# Fitting a helical minibinder to TsaE

A surface that mixes hydrocarbon with charge poses a double problem: a binder must cover the nonpolar groups without stranding the charged ones away from water or a partner. The site considered here, on the tRNA threonylcarbamoyladenosine biosynthesis protein TsaE from unclassified Elusimicrobiota, was of this kind, with leucines and alanines lying among acidic residues and arginines.

Target sequence: MALGARLGRGLRAGDVVLLYGELGAGKTTFVRGLARGAGFRGRVTSPTFALAHVYRGRRLNVHHLDLYRLTSGDTSELGLDELLGDPRGAVVVEWPQAVPRWPARRVEVRLSHVKNGRRVSVRDARRRVAVKKSGTKNK

Starting binder, 75 residues: EAIPPEQESPAARALRRRIFRGANRIARRVARRIRRQYRRLGNTPEIQQELRERVFYARIGILQAALDRFEALQQ

Here is the predicted structure of the unmutated complex.
């Protein structure tokens, strides 16, 4: 069962998901599963060059951002607060390091390469700091 | 992993700052225009969310163009 789809089914408006990992670690593939779990049935593509895409589902909009091309100086006027108020939306961010502060209530997902696959770990802090079992069960 | 520090030459940093200052001025001007248009439409939660989204994605397009210009000038 795809871990991204499980997280997507549990997403609610106002949720923030931060995706960490090197290039090619599977962040966009994870978002594809997440968007499907949130109810979106269309095509999910990497927003690296477009910076942002929105996936509109019946239950939830997913704003998918990729900040790879930006520095911290570039993001100060990005206007993320505009998205964080979406009453039907959640925000999913690849390369969140470019922004110095994110809401404390968030989900952090870390993807890394291992020899024959990838490791996924999830820290869910949407209500309180939670110690979660690692997502090492993927693939 | 911690984000590595951005390492650009001093000239590249100055160019990036100049391009982004211009882009941000344009983005603020466009946002004001969009907000004016939306004042006539009322103040329901649905209209306000449409406004916020429209402003955000207009800014994204302007920043995307600024990044494309900066990267082209680095060639």
């Amino acid at each position: 069962m795809a871990l991204g789809a499980r997280l997507g089914r549990g997403l609610r408006a106002g949720d923030v998901v931060l995706l960490y990992g090197e290039l090619g670690a599977g962040k966009t593939t994870f978002v594809r599963g997440l968007a499907r779990g949130a109810g979106f049935r269309g095509r999910v593509t990497s927003p690296t060059f477009a910076l942002a895409h929105v996936y509109r589902g019946r239950r939830l909009n997913v704003h998918h951002l990729d900040l790879y091309r930006l520095t911290s100086g570039d993001t100060s006027e990005l206007g993320l607060d505009e998205l964080l108020g979406d009453p039907r939306g959640a925000v999913v961010v690849e390369w969140p390091q470019a922004v110095p502060r994110w809401p404390a209530r968030r989900v952090e997902v870390r993807l890394s390469h291992v020899k024959n696959g990838r490791r996924v770990s999830v820290r869910d802090a949407r209500r309180r700091v939670a110690v979660k079992k690692s997502g090492t069960k993927n693939k | 992993e911690a984000i590595p520090p951005e390492q650009e030459s001093p000239a590249a940093r100055a160019l990036r700052r100049r391009i982004f200052r211009g882009a941000n001025r344009i983005a603020r001007r466009v946002a004001r225009r969009i907000r004016r248009q939306y004042r006539r439409l009322g103040n329901t939660p649905e209209i306000q969310q449409e406004l916020r989204e429209r402003v955000f994605y207009a800014r994204i397009g302007i920043l995307q163009a600024a990044l494309d210009r900066f990267e082209a000038l680095q060639q």

All structures and outcomes below were computed, and none was tested by experiment.

The starting binder laid its second helix across target L51, A52, L78 and L83, while its first helix faced target D74 and E77. Each trial made one swap in the parent sequence, meaning the best design up to that point, and was compared with it.

## 1. L67→Y

Binder L67, late in the second helix, rested against target L51, R69 and L70. With L67→Y, the binder was expected to bind less tightly. No reliable bound arrangement emerged, so the new contacts were unknown. A long, rigid phenol may have been too much for the space that leucine occupied, and L67 stayed.

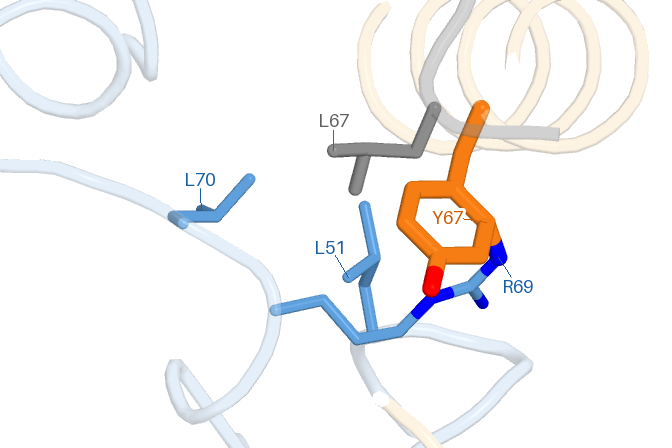
L67→Y beside target L51, R69 and L70, with the old side chain gray, the new one orange and target residues blue. Only one of the repeated predictions is pictured each time, with dashes for its possible hydrogen bonds; the discussion ignores those that don't recur across predictions.

## 2. E53→P

Binder E53, in the second helix, formed a salt bridge with target R56 and touched target H63. With E53→P included, the binder was predicted to track the parent sequence closely. Proline made no lasting contact, and binder R59 stopped leaning on target L78. Since even a helix-straining residue could replace it, the glutamate apparently brought little net benefit. The swap was not kept.

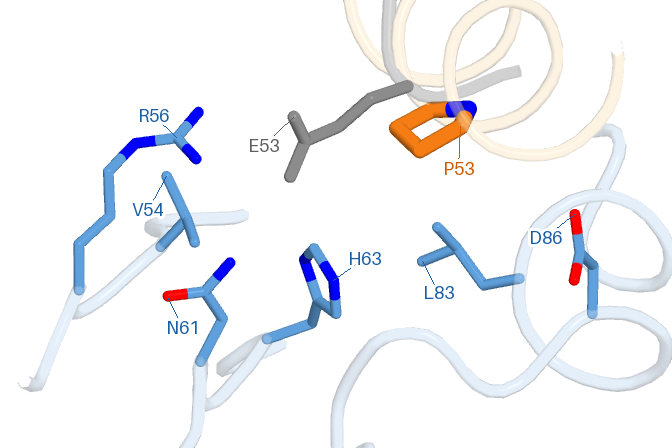
E53→P near target R56, H63 and D86.

## 3. E1→W

Binder E1 began the N-terminal loop and had no regular partner on the target. E1→W registered as possibly neutral for predicted affinity. The indole reached target Q97 and A98, but pinning down a loose terminus may have cost as much as that contact returned. E1 remained.

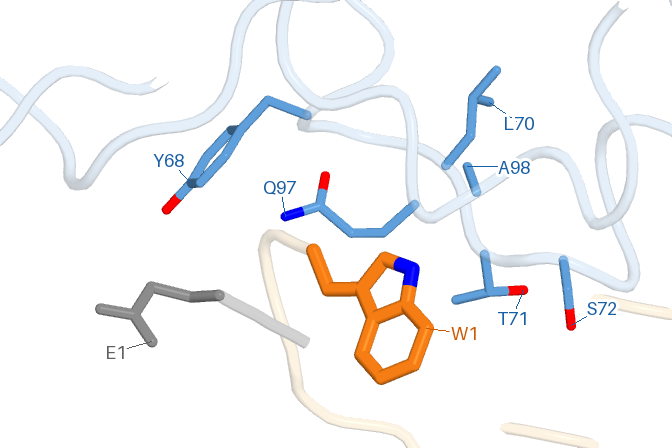
E1→W near target Y68, Q97 and A98, with the old binder laid onto the new pose.

## 4. I3→V

Binder I3, in the same loop, also lacked a persistent target contact. In silico, the affinity of the I3→V variant was on par with that of the parent sequence. Valine was equally unengaged, so removing one carbon presumably changed nothing at the interface. I3 was retained.

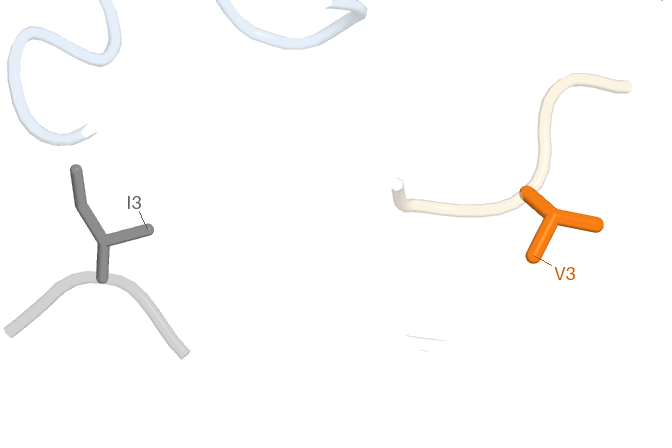
I3→V with the old binder laid onto the new pose and no target residue near enough to draw.

## 5. I60→Y

Binder I60, midway along the second helix, sat against target L51 and A52. Relative to the parent sequence, I60→Y was predicted to bind far worse. The variant could not be placed on the target with confidence. This nonpolar patch probably had neither room for the ring nor a partner for its hydroxyl, and isoleucine stayed.

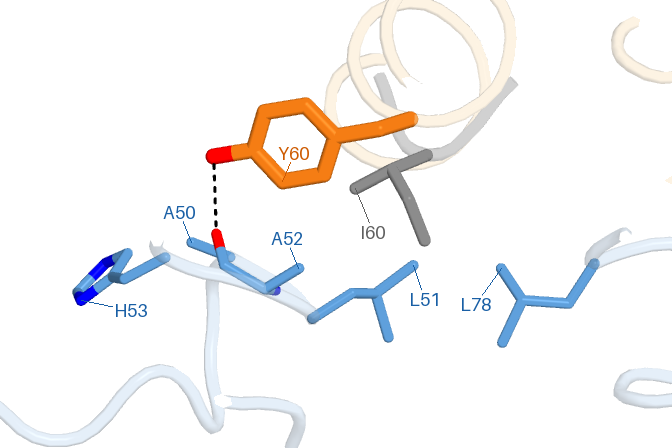
I60→Y among target L51, A52, H53 and L78.

## 6. N24→H

Binder N24, in the first helix, lay against target E77. Engineered into the parent sequence, N24→H preserved modelled binding. Histidine kept that contact and hydrogen-bonded to the backbone of target D74, while binder F56 gained contact with target L78. The new hydrogen bond may merely have replaced one to water. The swap was not adopted.

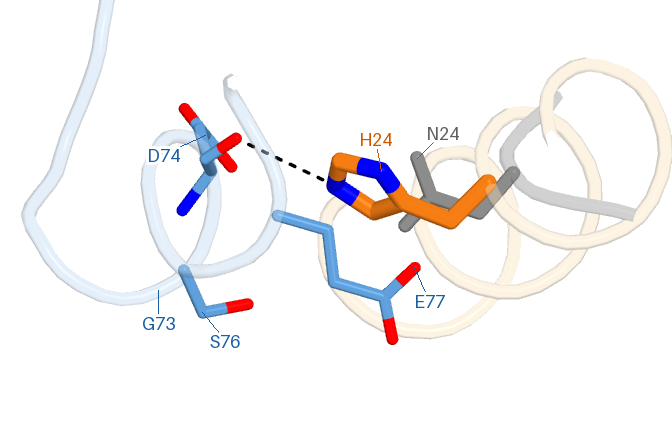
N24→H beside target D74, S76 and E77.

## 7. N24→F

The next swap put a purely hydrocarbon ring in place of binder N24, next to target E77. With N24→F, the binder was expected to bind more tightly. Phenylalanine still touched E77, and the second helix adjusted: binder F56 met target L78, binder R59 formed a salt bridge with target E82, and binder Q64 traded contact with target A50 for a hydrogen bond to the target F49 backbone.

Histidine had also brought F56 to L78, so that contact alone was an unlikely cause. The larger, less polar ring may have seated the helices better. F24 entered the parent sequence.

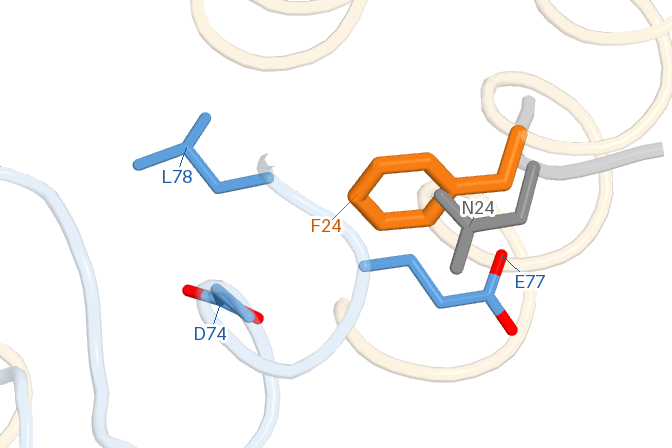
N24→F beside target D74, E77 and L78.

## 8. F20→Y

Binder F20, one turn earlier in the first helix, covered target L70 and D74. Carrying F20→Y, the binder was predicted to stay level with the parent sequence. Tyrosine added target G73, and binder L63 and Q64 gained nonpolar contacts, but binder P5 and R16 lost contacts around target R69 and T71. Gains and losses plausibly cancelled, and the swap was set aside.

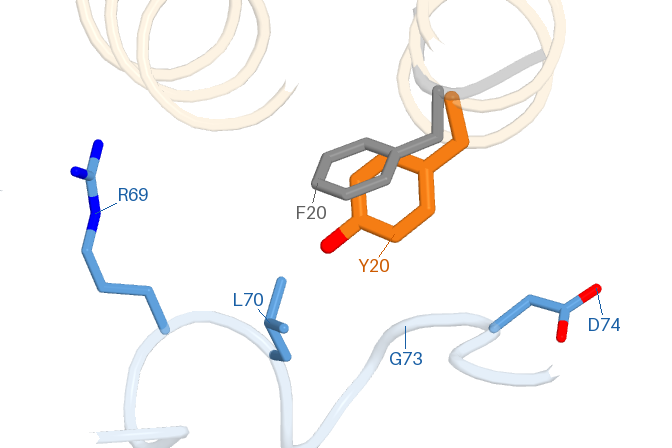
F20→Y near target L70, G73 and D74.

## 9. Y57→I

Binder Y57, in the second helix, lay over target A52, H53 and V54 and hydrogen-bonded to target H63 and the H53 backbone. Y57→I was flagged for a possible large loss of predicted affinity. No dependable pose was found. Isoleucine offered neither a broad ring nor a hydroxyl, and either loss could have mattered. Tyrosine was kept.

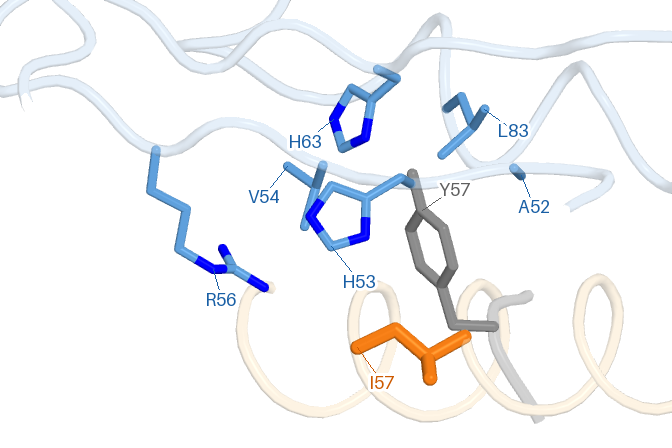
Y57→I near target A52, H53, V54 and H63, with the variant laid onto the earlier design's pose.

## 10. L63→D

Binder L63, in the second helix, only grazed target L51 and L78. The computed affinity of the L63→D variant fell far below that of the parent sequence, and its position on the target was uncertain. A carboxylate between two leucines would probably shed water without finding a compensating charge, a penalty possible even where the original contact was light. L63 stayed.

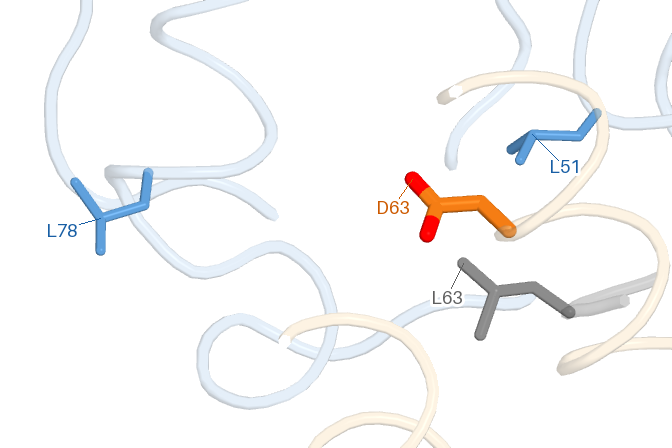
L63→D beside target L51 and L78.

## 11. Q64→W

Binder Q64, next along the helix, hydrogen-bonded to the backbone of target F49 and L51. Compared with the parent sequence, Q64→W probably bound worse, according to the prediction. Tryptophan kept the bond to F49 and touched target A50, but lost the bond to L51. An amide can both donate and accept, whereas the indole NH only donates, which may explain why glutamine suited this backbone. Q64 remained.

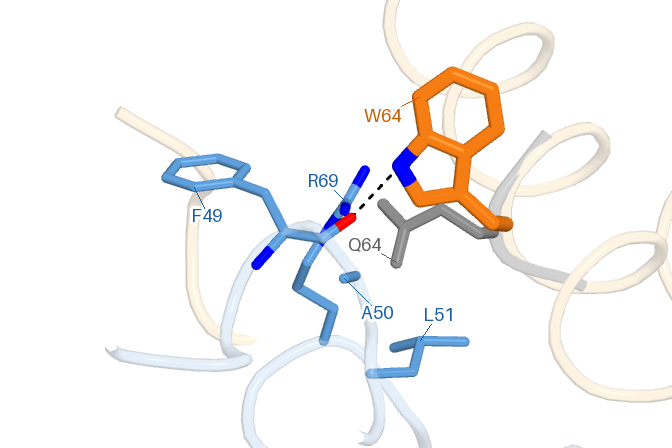
Q64→W beside target F49, A50 and L51.

## 12. F20→M

Binder F20 still rested on target L70 and D74. Built into the parent sequence, F20→M tightened modelled binding. Methionine touched only D74, but the binder's loop gained contacts, P4 with target Y68 and P5 with target R69 and L70. Binder R16 left target T71, and binder Q64 lost its backbone hydrogen bonds.

A flexible chain may have let the loop settle better than either aromatic ring had, although such mixed changes left the cause uncertain. M20 was carried forward.

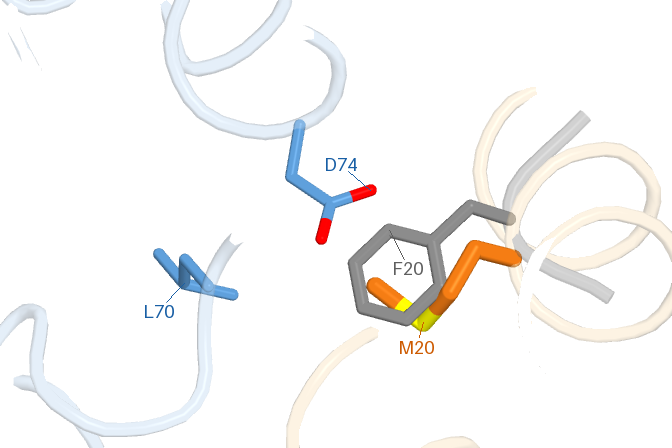
F20→M beside target L70 and D74.

## 13. R59→L

Binder R59, in the second helix, lay along target L78, hydrogen-bonded to its backbone and paired with target E82. With R59→L, the binder was expected to bind far less tightly. Leucine held no stable contact. Binder F56 also lost target L78 and G79, and binder M20 lost target D74, although binder Q49 reached target R88. Arginine's length and charge seemed to secure its neighbours too, and it was retained.

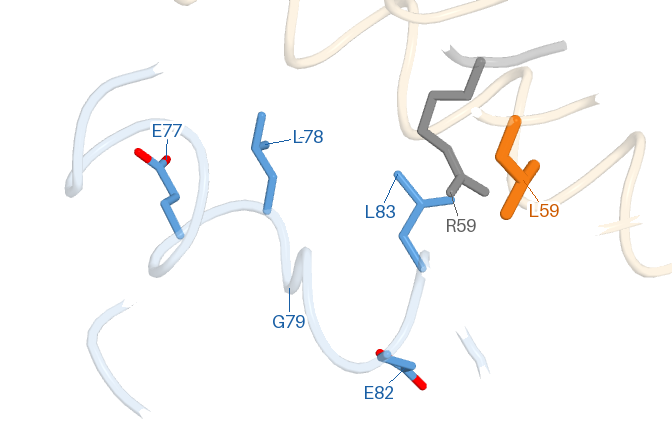
R59→L near target L78, G79 and E82.

## 14. E53→L

Binder E53 paired with target R56 and touched target H63, but also sat near the like charge of target D86. As long as E53→L was included, the binder was predicted to outbind the parent sequence. Leucine contacted H63 and D86. Binder Y57 settled against target H63 and L83 while losing its bond to the target H53 backbone; farther away, binder A2 met target R69 and binder M20 left target D74.

Proline had removed the charge without benefit, albeit in an earlier parent sequence. The gain therefore probably combined relief from repulsion with a helix-friendly side chain that filled the space. L53 was adopted.

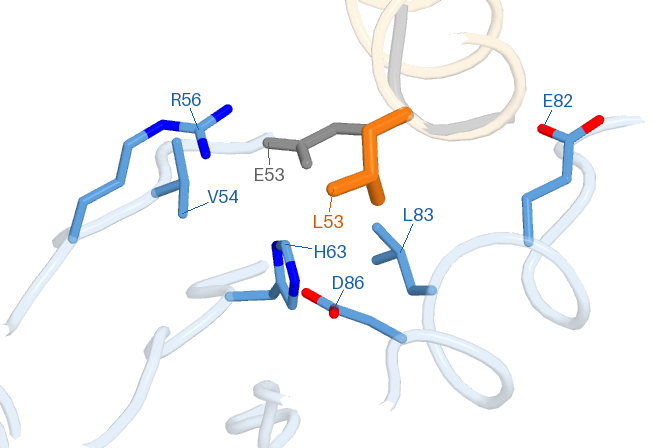
E53→L among target R56, H63, L83 and D86.

## 15. E1→P

Binder E1 remained free of lasting target contacts at the tip of the loop. E1→P was marked as possibly making no difference to computed affinity. Proline touched target L23 and F49, while binder A2 lost target R69. As with tryptophan, contacts made from the terminus seemed to be worth little, and the swap was dropped.

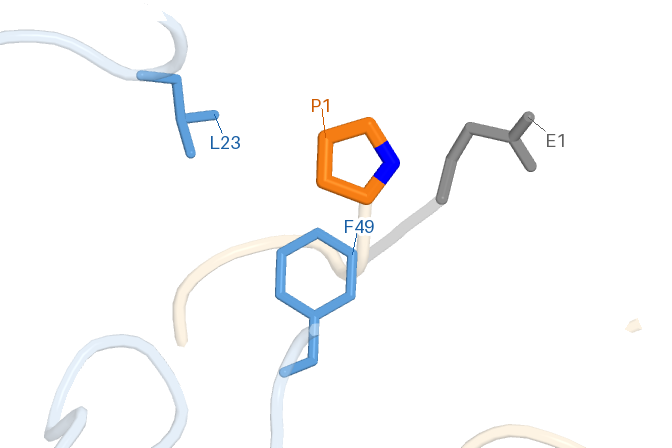
E1→P near target L23 and F49.

## 16. R16→N

Binder R16, in the first helix, formed a salt bridge with target D74 and a hydrogen bond to the target R69 backbone. In silico, the R16→N variant matched the parent sequence in affinity. Asparagine made no consistent contact, and binder L53 slipped off target H63. Competition from water may have kept the arginine's polar links from contributing much. R16 stayed.

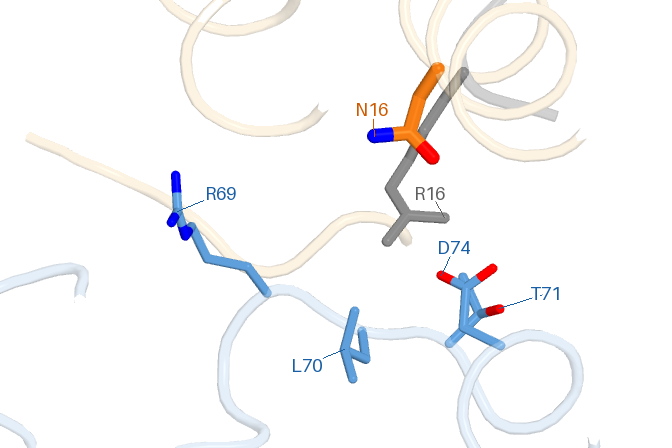
R16→N near target R69, T71 and D74.

## 17. F56→N

Binder F56, in the second helix, nestled against target L78, G79 and L83. Relative to the parent sequence, F56→N was predicted to bind far worse. Asparagine touched target G79, E82 and L83, but binder R59 lost its salt bridge to E82 and binder Q49 left target D86. New contacts from binder M20 and L67 did not compensate. A small polar amide was probably poor cover for the leucines, and F56 was kept.

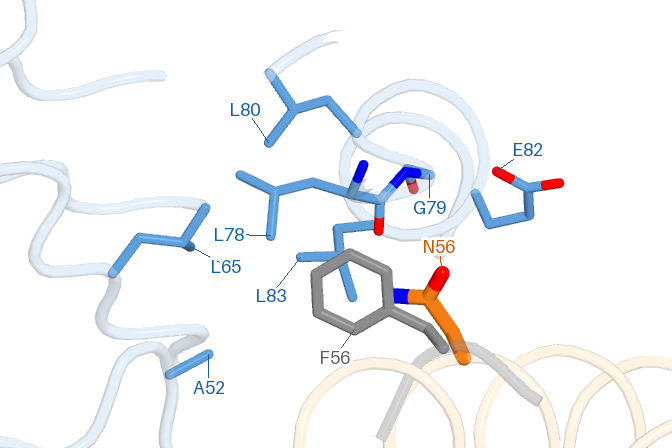
F56→N among target L78, G79, E82 and L83.

## 18. A2→P

Binder A2, in the loop, touched target F49 and R69. Introduced into the parent sequence, A2→P left modelled binding about the same. Proline kept both contacts, and its backbone hydrogen-bonded to target Y68. The contacts did not explain why this brought no benefit. Alanine remained.

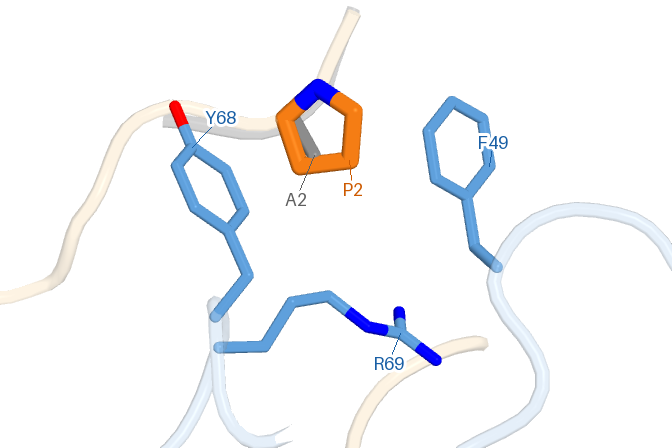
A2→P beside target F49, Y68 and R69.

## 19. E71→Y

Binder E71, near the end of the second helix, formed a salt bridge with target R69. With E71→Y, the binder was expected to bind just as tightly. Tyrosine lay against R69, and binder R16, M20 and L67 gained contacts with target T71, D74 and L70, respectively. The added packing may have offset the lost ion pair. The swap was not taken up.

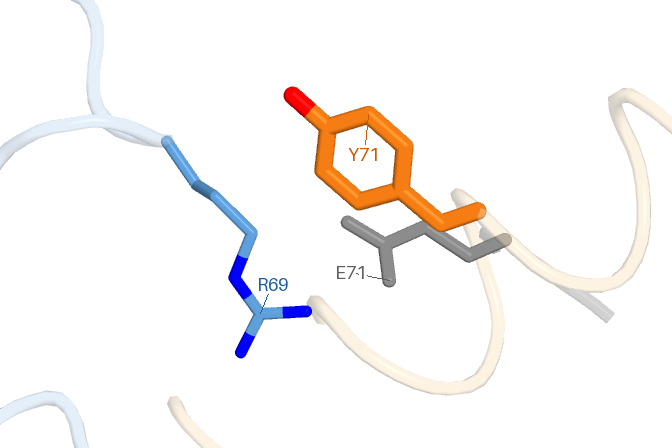
E71→Y beside target R69.

## What the site asked of a binder

The best design combined F20→M, N24→F and E53→L. It was predicted to bind far better than the starting binder, and its interface was modelled with confidence.

Final sequence: EAIPPEQESPAARALRRRIMRGAFRIARRVARRIRRQYRRLGNTPEIQQELRLRVFYARIGILQAALDRFEALQQ

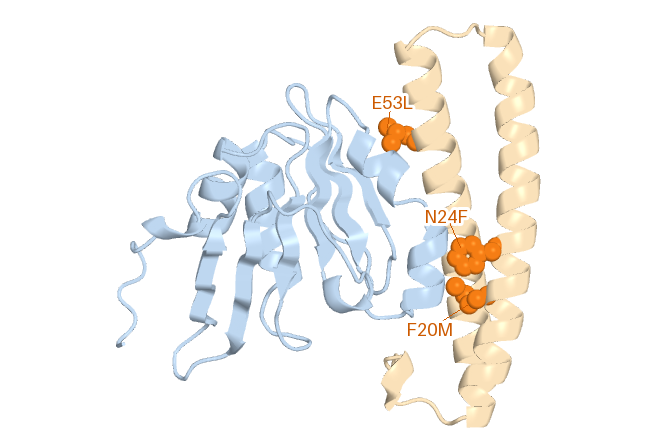
The whole final complex, with the target pale blue, the binder pale orange and the side chains changed from the start as orange spheres.

The predictions favored an interface carried by the binder's second helix. Its nonpolar face needed a ring at F56 against target L78, G79 and L83, and aliphatic side chains at I60, L63 and L67 around target L51. Its most useful polar groups appeared to be Y57, bonded to target H63; R59, linking target E82 and the L78 backbone; and Q64, facing the backbone of target F49 and L51.

Predicted gains came from nonpolar residues beside that core: flexible methionine at binder position 20, phenylalanine at 24, and leucine at 53 in place of an acid near target D86. Extra contacts from the first residues of the loop brought no advantage, and the salt bridges of binder R16 and E71 could each be given up.

The predictions argued against bulky rings at binder positions 60, 64 and 67, a negative charge at 63, a small polar residue at 56, and simple aliphatic replacements for Y57 or R59. They favored covering the target's leucines with hydrocarbon of the right size while preserving the polar anchors among them.